The binder covers a two-part surface of bacterial peptide deformylase, the enzyme that removes the formyl group from newly made proteins. One part is a cleft bordered by strands and a helix, which receives the binder's N-terminus. The other is a neighboring helical face, rich in arginine and lysine, with exposed phenylalanines. All structures and binding effects described here are inferred by computation, and none has been observed experimentally.

The target sequence is MAVRPIRKYGDPALRETSQLIEATTPEIRRLAEDMIDTMIDAQGIGLAAPQVGKTIRLFVIDLSVMEPESIIDRIGSIKEGEPSQIALINPRVIKQEGEQVGEEGCLSFPDLYDKVTRPNMIRVEAQDLDSNPIEIEGSGILARALIHEVDHLDGVLFIDRLSKFRLRFIQGKLRKLKKSTEEEL

The 90-residue starting minibinder is MKLRKFKNKKDEEQQKEVQKFKDEMEKIFNEYEEKIKKNPDPEKAKELLKEFEAILDEMLDKFADSPIPDLDDMEEFLKKFEDLKKKYLN

Structure prediction before any mutation:
């Protein structure tokens, strides 16, 4: 298991639409395990495969840092509360309700946080690493994390959800970050 | 996804810098609003608004190296600026 480099804003991988995973191979299992290690090393609560340069529909979430009331329901191999970190393959949002406004950051945007409007509750269906169906329903922080990571799989970044006014204020930081990223590519 | 860590005294000093920046922006906004008020010519009002927007962009670029703790007041300010532009630029 290994920590992988996290792609930063400006990297084209972050803007691609990720492809469905047809079968969980040993390589995909290793990637998911590395993504969990990478997320924890970076002190994140979620990480999507495009953020490590793989444009496939996979993300990981650390449930151990969630408030217990945020976890409304867990179905399938994730039901028992072990493991504390989960991988979701081919996730699909099947329910969302309400609204919340809260602070959000992204591992691909160092030191950048802002308020984003999200659904207050969301339910996601997916597969685990054995290709068995799973479902998770969350509110508050978990709902925010789930939709944040689903957005990554569609090439949508949290800055896309900011009002034009908030975006204008941070555009200088975004431009500098993008330039720095492009210089490393 | 990540969440912001606990704030400390360094964040409070940075907020004083942000407040100073917001006060300067408000001062410039008031100055340009007065200039526009004194110039009934719509074409001169448009020129003043373009000049103000260029100053605003330059100030926002200078702020780019500072930490950003809370944008609620800045969003409200930029909304006021857009309302002013809408009044004179259609």
């Amino acid at each position: 298991m290994a920590v992988r480099p996290i792609r930063k804003y400006g990297d084209p991988a972050l803007r691609e639409t990720s492809q469905l995973i047809e079968a969980t191979t040993p390589e995909i299992r290793r990637l998911a395990e590395d993504m969990i290690d990478t997320m924890i090393d970076a002190q994140g609560i979620g990480l999507a495969a495009p953020q490590v340069g793989k444009t496939i529909r996979l993300f990981v979430i650390d449930l151990s840092v969630m408030e217990p009331e945020s976890i409304i329901d867990r179905i399938g191999s994730i039901k028992e509360g072990e493991p504390s970190q989960i991988a979701l393959i081919n996730p699909r949002v099947i329910k969302q309700e309400g609204e919340q406004v809260g602070e959000e950051g992204c591992l691909s945007f160092p030191d950048l946080y802002d308020k984003v409007t999200r659904p207050n509750m969301i339910r996601v269906e997916a597969q685990d690493l054995d290709s068995n169906p799973i479902e998770i329903e969350g509110s508050g922080i978990l709902a925010r994390a789930l939709i944040h990571e689903v957005d990554h799989l569609d090439g949508v970044l949290f800055i896309d959800r900011l009002s034009k006014f908030r975006l204008r204020f941070i555009q200088g930081k975004l431009r500098k970050l993008k330039k720095s990223t492009e210089e490393e590519l | 996804m990540k969440l912001r860590k606990f704030k400390n005294k360094k964040d409070e000093e940075q907020q004083k810098e942000v407040q100073k920046f917001k006060d300067e922006m408000e001062k410039i906004f008031n100055e340009y609003e007065e200039k526009i008020k004194k110039n009934p010519d719509p074409e001169k009002a448009k020129e003043l608004l373009k000049e103000f927007e260029a100053i605003l962009d330059e100030m926002l670029d200078k702020f780019a190296d500072s930490p950003i703790p809370d944008l609620d007041d800045m969003e409200e300010f930029l909304k006021k600026f857009e309302d002013l532009k809408k009044k004179y630029l259609n």

Each mutant is compared with its parent, the best design up to that point. Mutations always refer to the binder.

The predicted effect of M74I with E75D, both in helix 3, is unfavorable for binding. In the parent, M74 rests on target F169, while E75 lies against target F165, hydrogen-bonds to S163 and forms a salt bridge with R166. The mutant cannot be placed reliably on the target, so its contacts offer no explanation, and the starting design is kept.

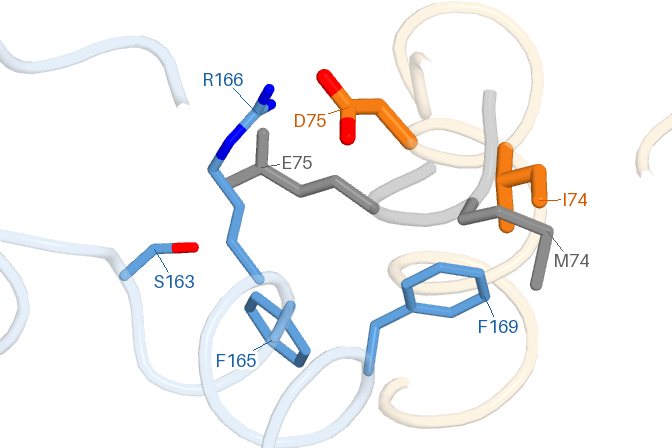
M74I and E75D, superposed on the parent's pose near target S163, F165, R166 and F169, with old side chains in gray, new ones in orange and target residues in blue. Throughout, dashed lines are the polar contacts of just the one model drawn; only those that persist from model to model count as bonds in the text.

E53N with I68Q, compared with the parent, produces equivalent predicted binding. In helix 2, N53 replaces a salt bridge to target R168 with hydrogen bonds to the same residue. In the following loop, Q68 gives up packing against target I170 and K173 for a hydrogen bond to the backbone of Y113. The gains and losses may offset one another, and the parent stays.

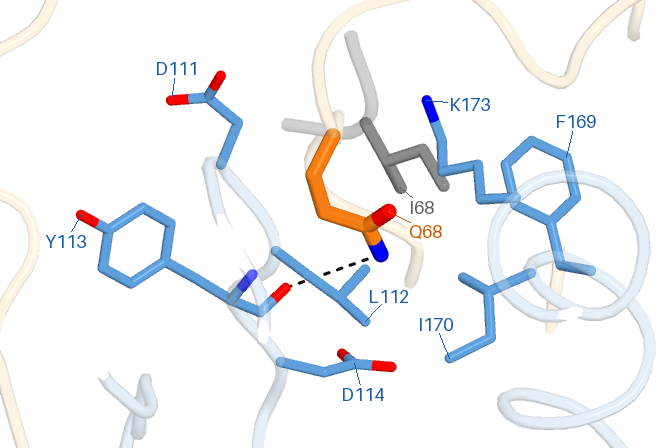
I68Q beside target Y113, I170 and K173.

Should R4Y and A64E be adopted, the target is expected to be held more weakly. Y4, in the N-terminal segment, still touches target Y113 but cannot reproduce the arginine's salt bridge with E103. At loop position 64, glutamate stays against target G172 but loses the packing and backbone hydrogen bond to K173. Either loss could be responsible, and neither mutation is kept.

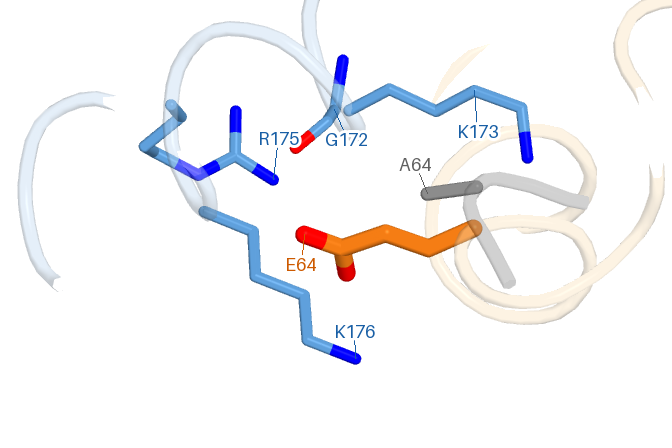
A64E near target G172 and K173.

For D72F with M74L in helix 3, the computed effect on binding is strongly unfavorable. Phenylalanine removes a carboxylate that pairs with target K115 and R166, while leucine reshapes the side chain resting on F169. Losing an acid beside basic residues is a plausible cost, but no dependable model of the complex emerges to test this. The parent is retained.

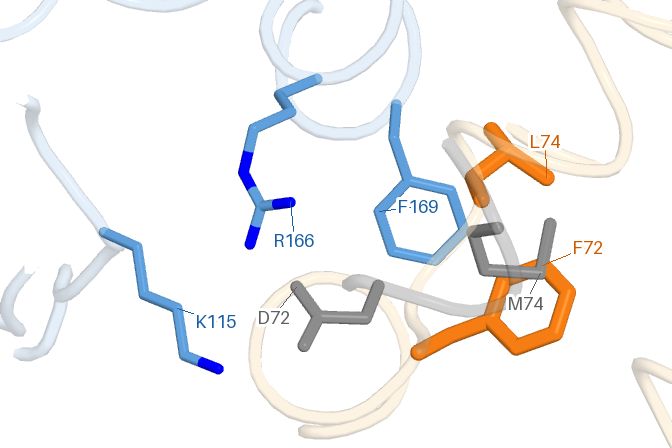
D72F and M74L, superposed on the parent's pose near target K115, R166 and F169.

M74I with L78E, again in helix 3, yields tighter predicted binding than the parent. I74 keeps the contact with target F169 and adds one with R166. L78 lies against target F165 and R168, whereas E78 packs against F165 and R166, hydrogen-bonds to S163 and forms a salt bridge with R166. It thus assumes the former role of binder E75, which now pairs with target K115. The extra acid appears to suit this basic face, although its contribution cannot be separated from that of I74. This mutant becomes the parent.

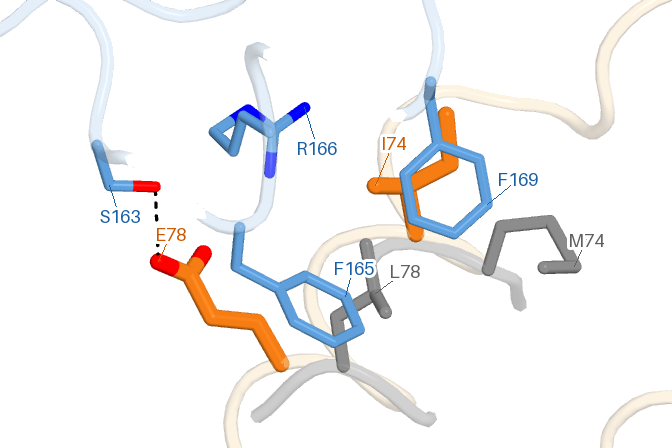
M74I and L78E near target S163, F165, R166 and F169, with the old binder superposed on the new pose.

If K7R is adopted, the target is predicted to be held about equally tightly. K7, in the N-terminal loop, has no persistent partner, and arginine forms a salt bridge with target E103. Binder R4 already pairs with that glutamate, which may explain why another cation adds little. The mutation is not carried forward.

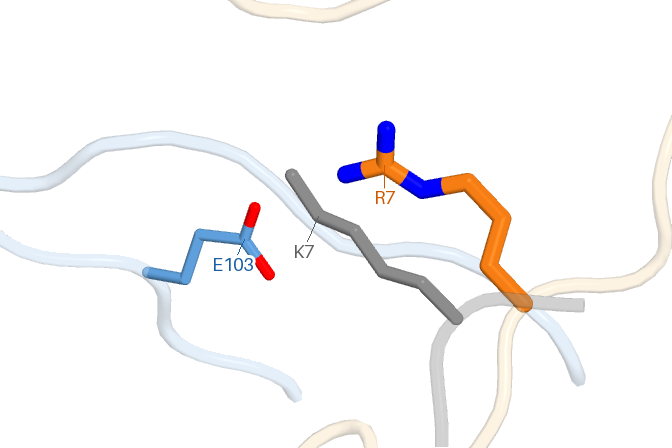
K7R beside target E103.

M1D has an unfavorable modelled effect on binding. M1 sits in the cleft against target I45, E104, R144, A145 and H148, and its backbone hydrogen-bonds to I45, G46 and E149. Aspartate maintains none of these interactions. A short, charged side chain probably cannot fill the space that suits methionine, and the backbone's anchoring is lost along with the packing. Methionine is retained.

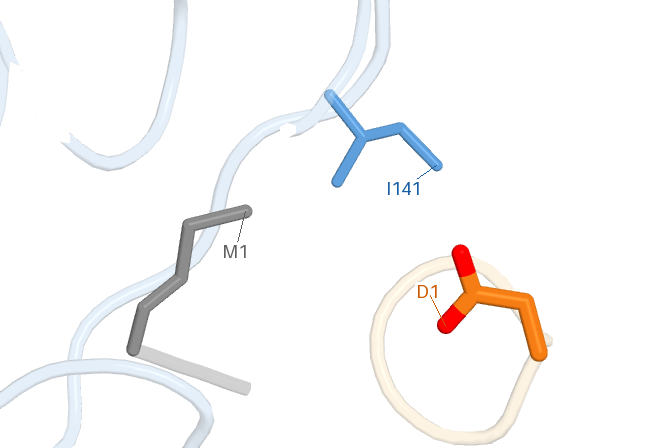
M1D near target I141, with the old binder superposed on the new pose.

Relative to the parent, L3R with L56F gives looser predicted binding. L3 occupies a hydrophobic patch formed by target I45 and I141. Arginine keeps I45 but leaves I141, reaching target Q43 and V65 and forming a salt bridge with D62, while binder R4 loses its packing against target E103 and Y113. In helix 2, F56 keeps target F165 and exchanges R168 for F169. The new polar contacts may not repay the disturbed N-terminal packing, though F56 could also be costly. Both mutations are discarded.

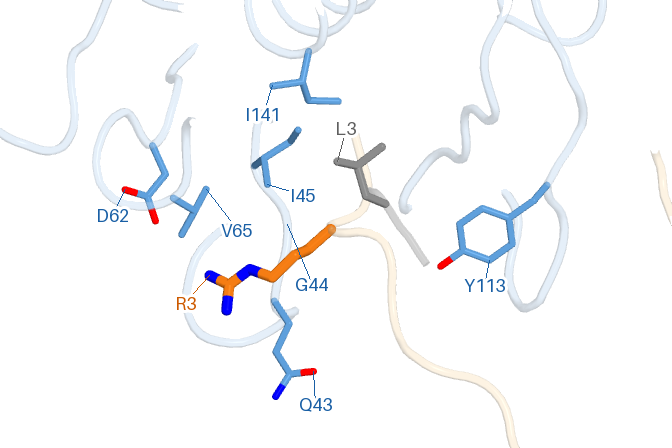
L3R among target Q43, I45, D62, V65 and I141.

Should I68Q and E75D be adopted, the target is expected to be held more tightly. Loop residue Q68 preserves the contact with target K173 and adds a hydrogen bond to the backbone of Y113. Where E75 pairs only with target K115, the shorter D75 packs against it and forms salt bridges with both K115 and R166. Each mutation has appeared before in a mutant that brought no improvement, so context seems to matter. With E78 now serving target S163 and F165, position 75 may be free to favor a shorter acid. Both mutations enter the parent.

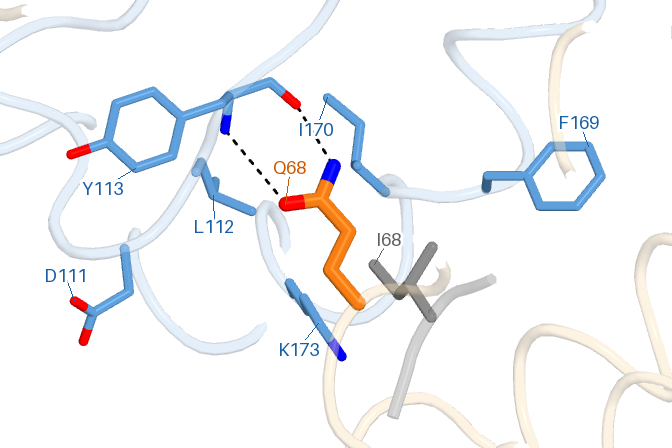
I68Q beside target Y113, I170 and K173.

The computed effect of D75Y is unfavorable for binding. Tyrosine lies against target R166 but forfeits the salt bridges with K115 and R166. An aromatic ring seems a poor substitute for a carboxylate between these cations, and aspartate is kept.

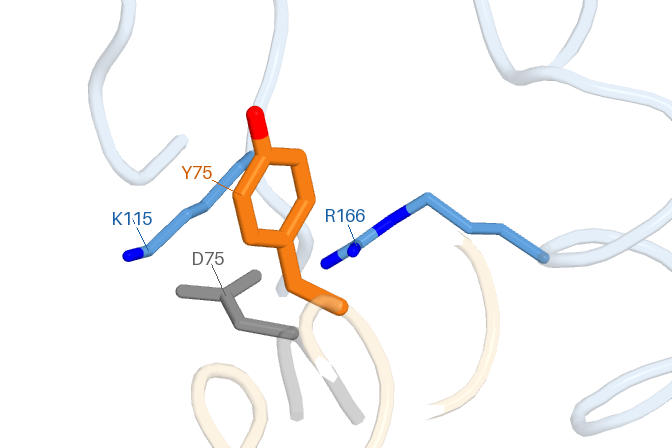
D75Y near target K115 and R166.

D75Q, compared with the parent, produces looser predicted binding. Glutamine is polar but uncharged, and it only grazes target K115 and R166. Together with the tyrosine result, this suggests that position 75 needs negative charge and that hydrogen-bonding capacity is insufficient. The parent is unchanged.

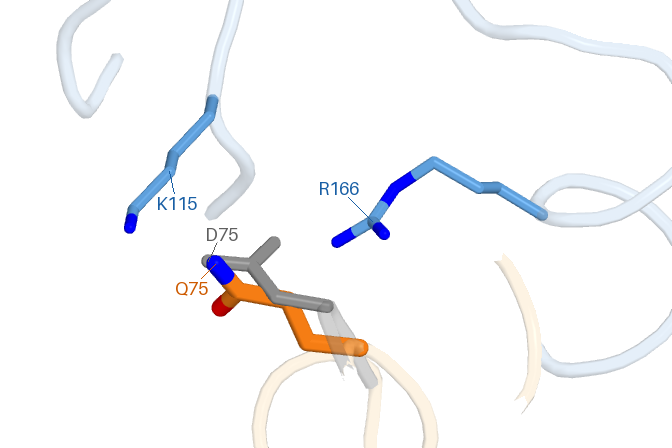
D75Q near target K115 and R166.

Were D57N and F77V adopted, the target would be held much more weakly, according to the prediction. In helix 2, N57 touches target R168 without the aspartate's salt bridge. In helix 3, F77 spans target F165 and F169, but the smaller valine reaches only F165. Charge pairing and aromatic packing are diminished together, so the large loss cannot be assigned to either. Neither mutation is kept.

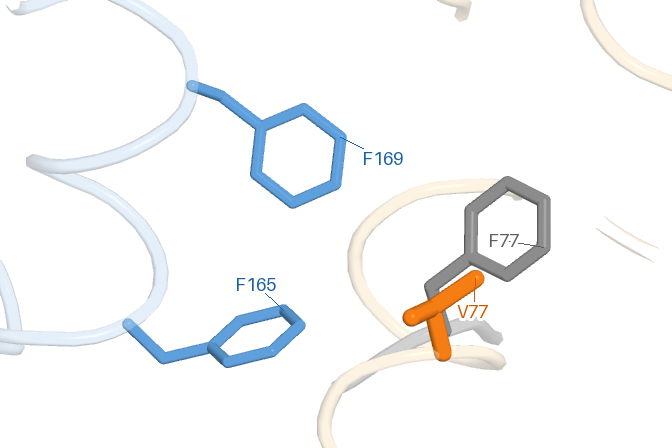
F77V beside target F165 and F169.

For R4Y with D72P, the predicted effect on binding is strongly unfavorable. Y4 packs against target E103 and Y113 but lacks the salt bridge. P72 loses the pairing with target K115 and makes no lasting contact, and proline may also distort this part of helix 3. Both mutants lacking D72 fare very poorly, which points to a role for that acid, although each carries another mutation. The parent stands.

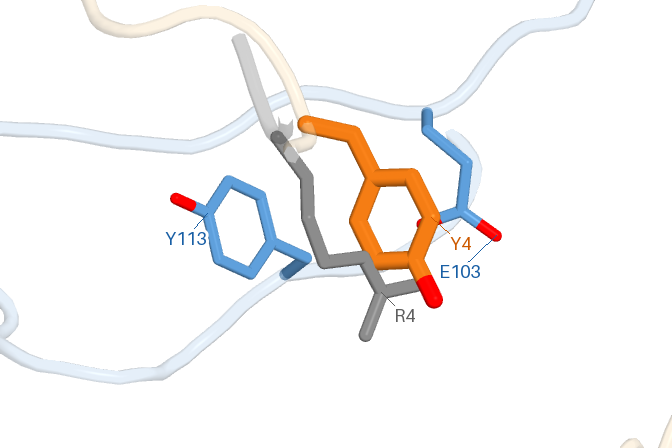
R4Y beside target E103 and Y113.

L56F with A64G gives looser modelled binding than the parent. L56 only brushes target F165, whereas phenylalanine contacts F165, R168 and F169. Glycine, however, loses the alanine's contacts with target G172 and K173, and binder S66 also loses its hydrogen bond to K173. A more flexible loop could be the cause, but L56F has now appeared in two unfavorable mutants and may itself fit poorly. Both mutations are set aside.

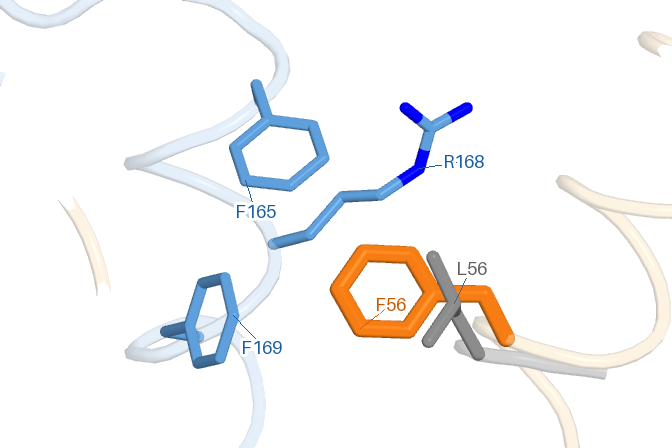
L56F against target F165, R168 and F169.

Should I74A be adopted, the target is predicted to be held more weakly. Alanine still touches target F169 but no longer reaches R166. This single mutation suggests that helix 3 needs enough nonpolar bulk here to meet both the ring and the arginine side chain. Isoleucine remains.

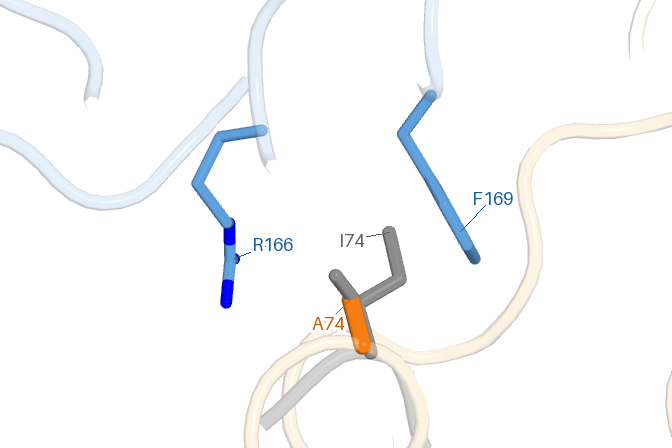
I74A near target R166 and F169.

The computed effect of K2Q with K5Y, both near the N-terminus, is neutral for binding. Q2 retains the backbone hydrogen bond with target G105 and the packing against L107, and trades the lysine's other packing for hydrogen bonds to Y113 and the backbone of A42. K5 scarcely meets target Q43, and Y5 finds no stable partner. The tolerance may reflect a backbone interaction at position 2 and a peripheral location at position 5. The parent is kept.

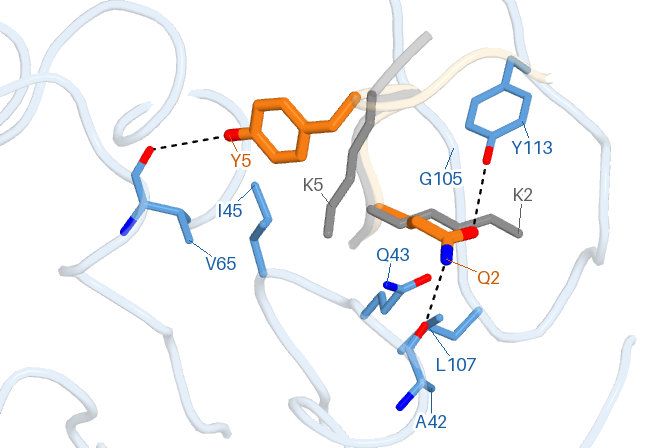
K2Q and K5Y near target A42, Q43, G105, L107 and Y113.

E53L, compared with the parent, produces tighter predicted binding. Leucine gives up the salt bridge with target R168 but still packs against that residue and also reaches F165. Its helix 2 neighbor L56 now packs against target F165 and F169, while binder A64 loses its contacts. Since D57 continues to pair with target R168, the acid at position 53 appears dispensable, consistent with the neutral mutant containing E53N. Better nonpolar coverage of the phenylalanines probably explains the gain, and the mutation is kept.

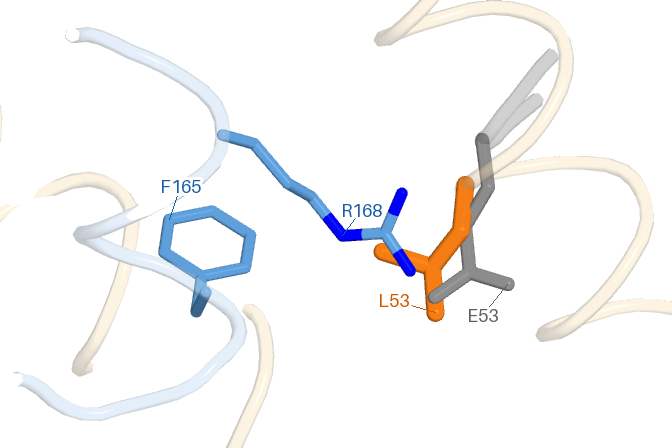
E53L against target F165 and R168.

The best design overall combines E53L, I68Q, M74I, E75D and L78E. Its interface is modelled with confidence, and it is predicted to bind far better than the starting design.

Its sequence is MKLRKFKNKKDEEQQKEVQKFKDEMEKIFNEYEEKIKKNPDPEKAKELLKEFLAILDEMLDKFADSPQPDLDDIDEFEKKFEDLKKKYLN

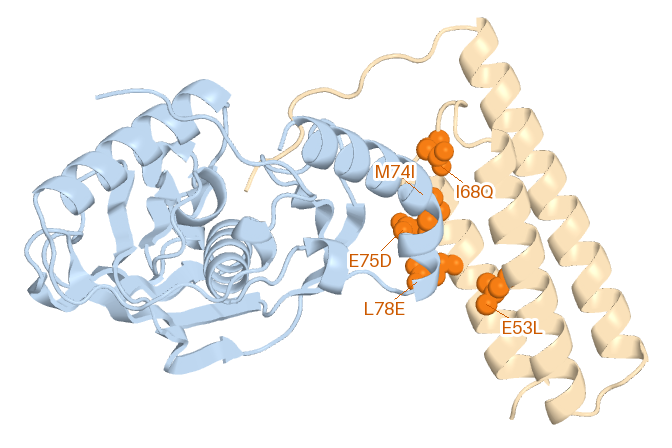
The final complex, with the target in pale blue, the binder in pale orange and side chains that differ from the start as orange spheres.

In the target's cleft, the predictions favor methionine at binder position 1, with backbone hydrogen bonds from the first two residues. Less directly, they support leucine at position 3 against target I45 and I141, and arginine at position 4 beside target E103. Positions 2, 5 and 7 tolerate the substitutions tried.

On the helical face, they favor nonpolar side chains around target F165 and F169, supplied by binder L53, L56, L60, I74 and F77. Acids belong beside that patch, with binder D57 facing target R168, and binder D72, D75 and E78 facing target K115 and R166. The clearest changes to avoid are aspartate at position 1, alanine at 74 and an uncharged residue at 75. Paired mutations also caution against removing the acids at 57 and 72, shrinking F77 or enlarging L56. An added salt bridge does not guarantee a predicted gain, and at position 53, where a neighboring acid already serves the same arginine, the predictions prefer hydrophobic packing.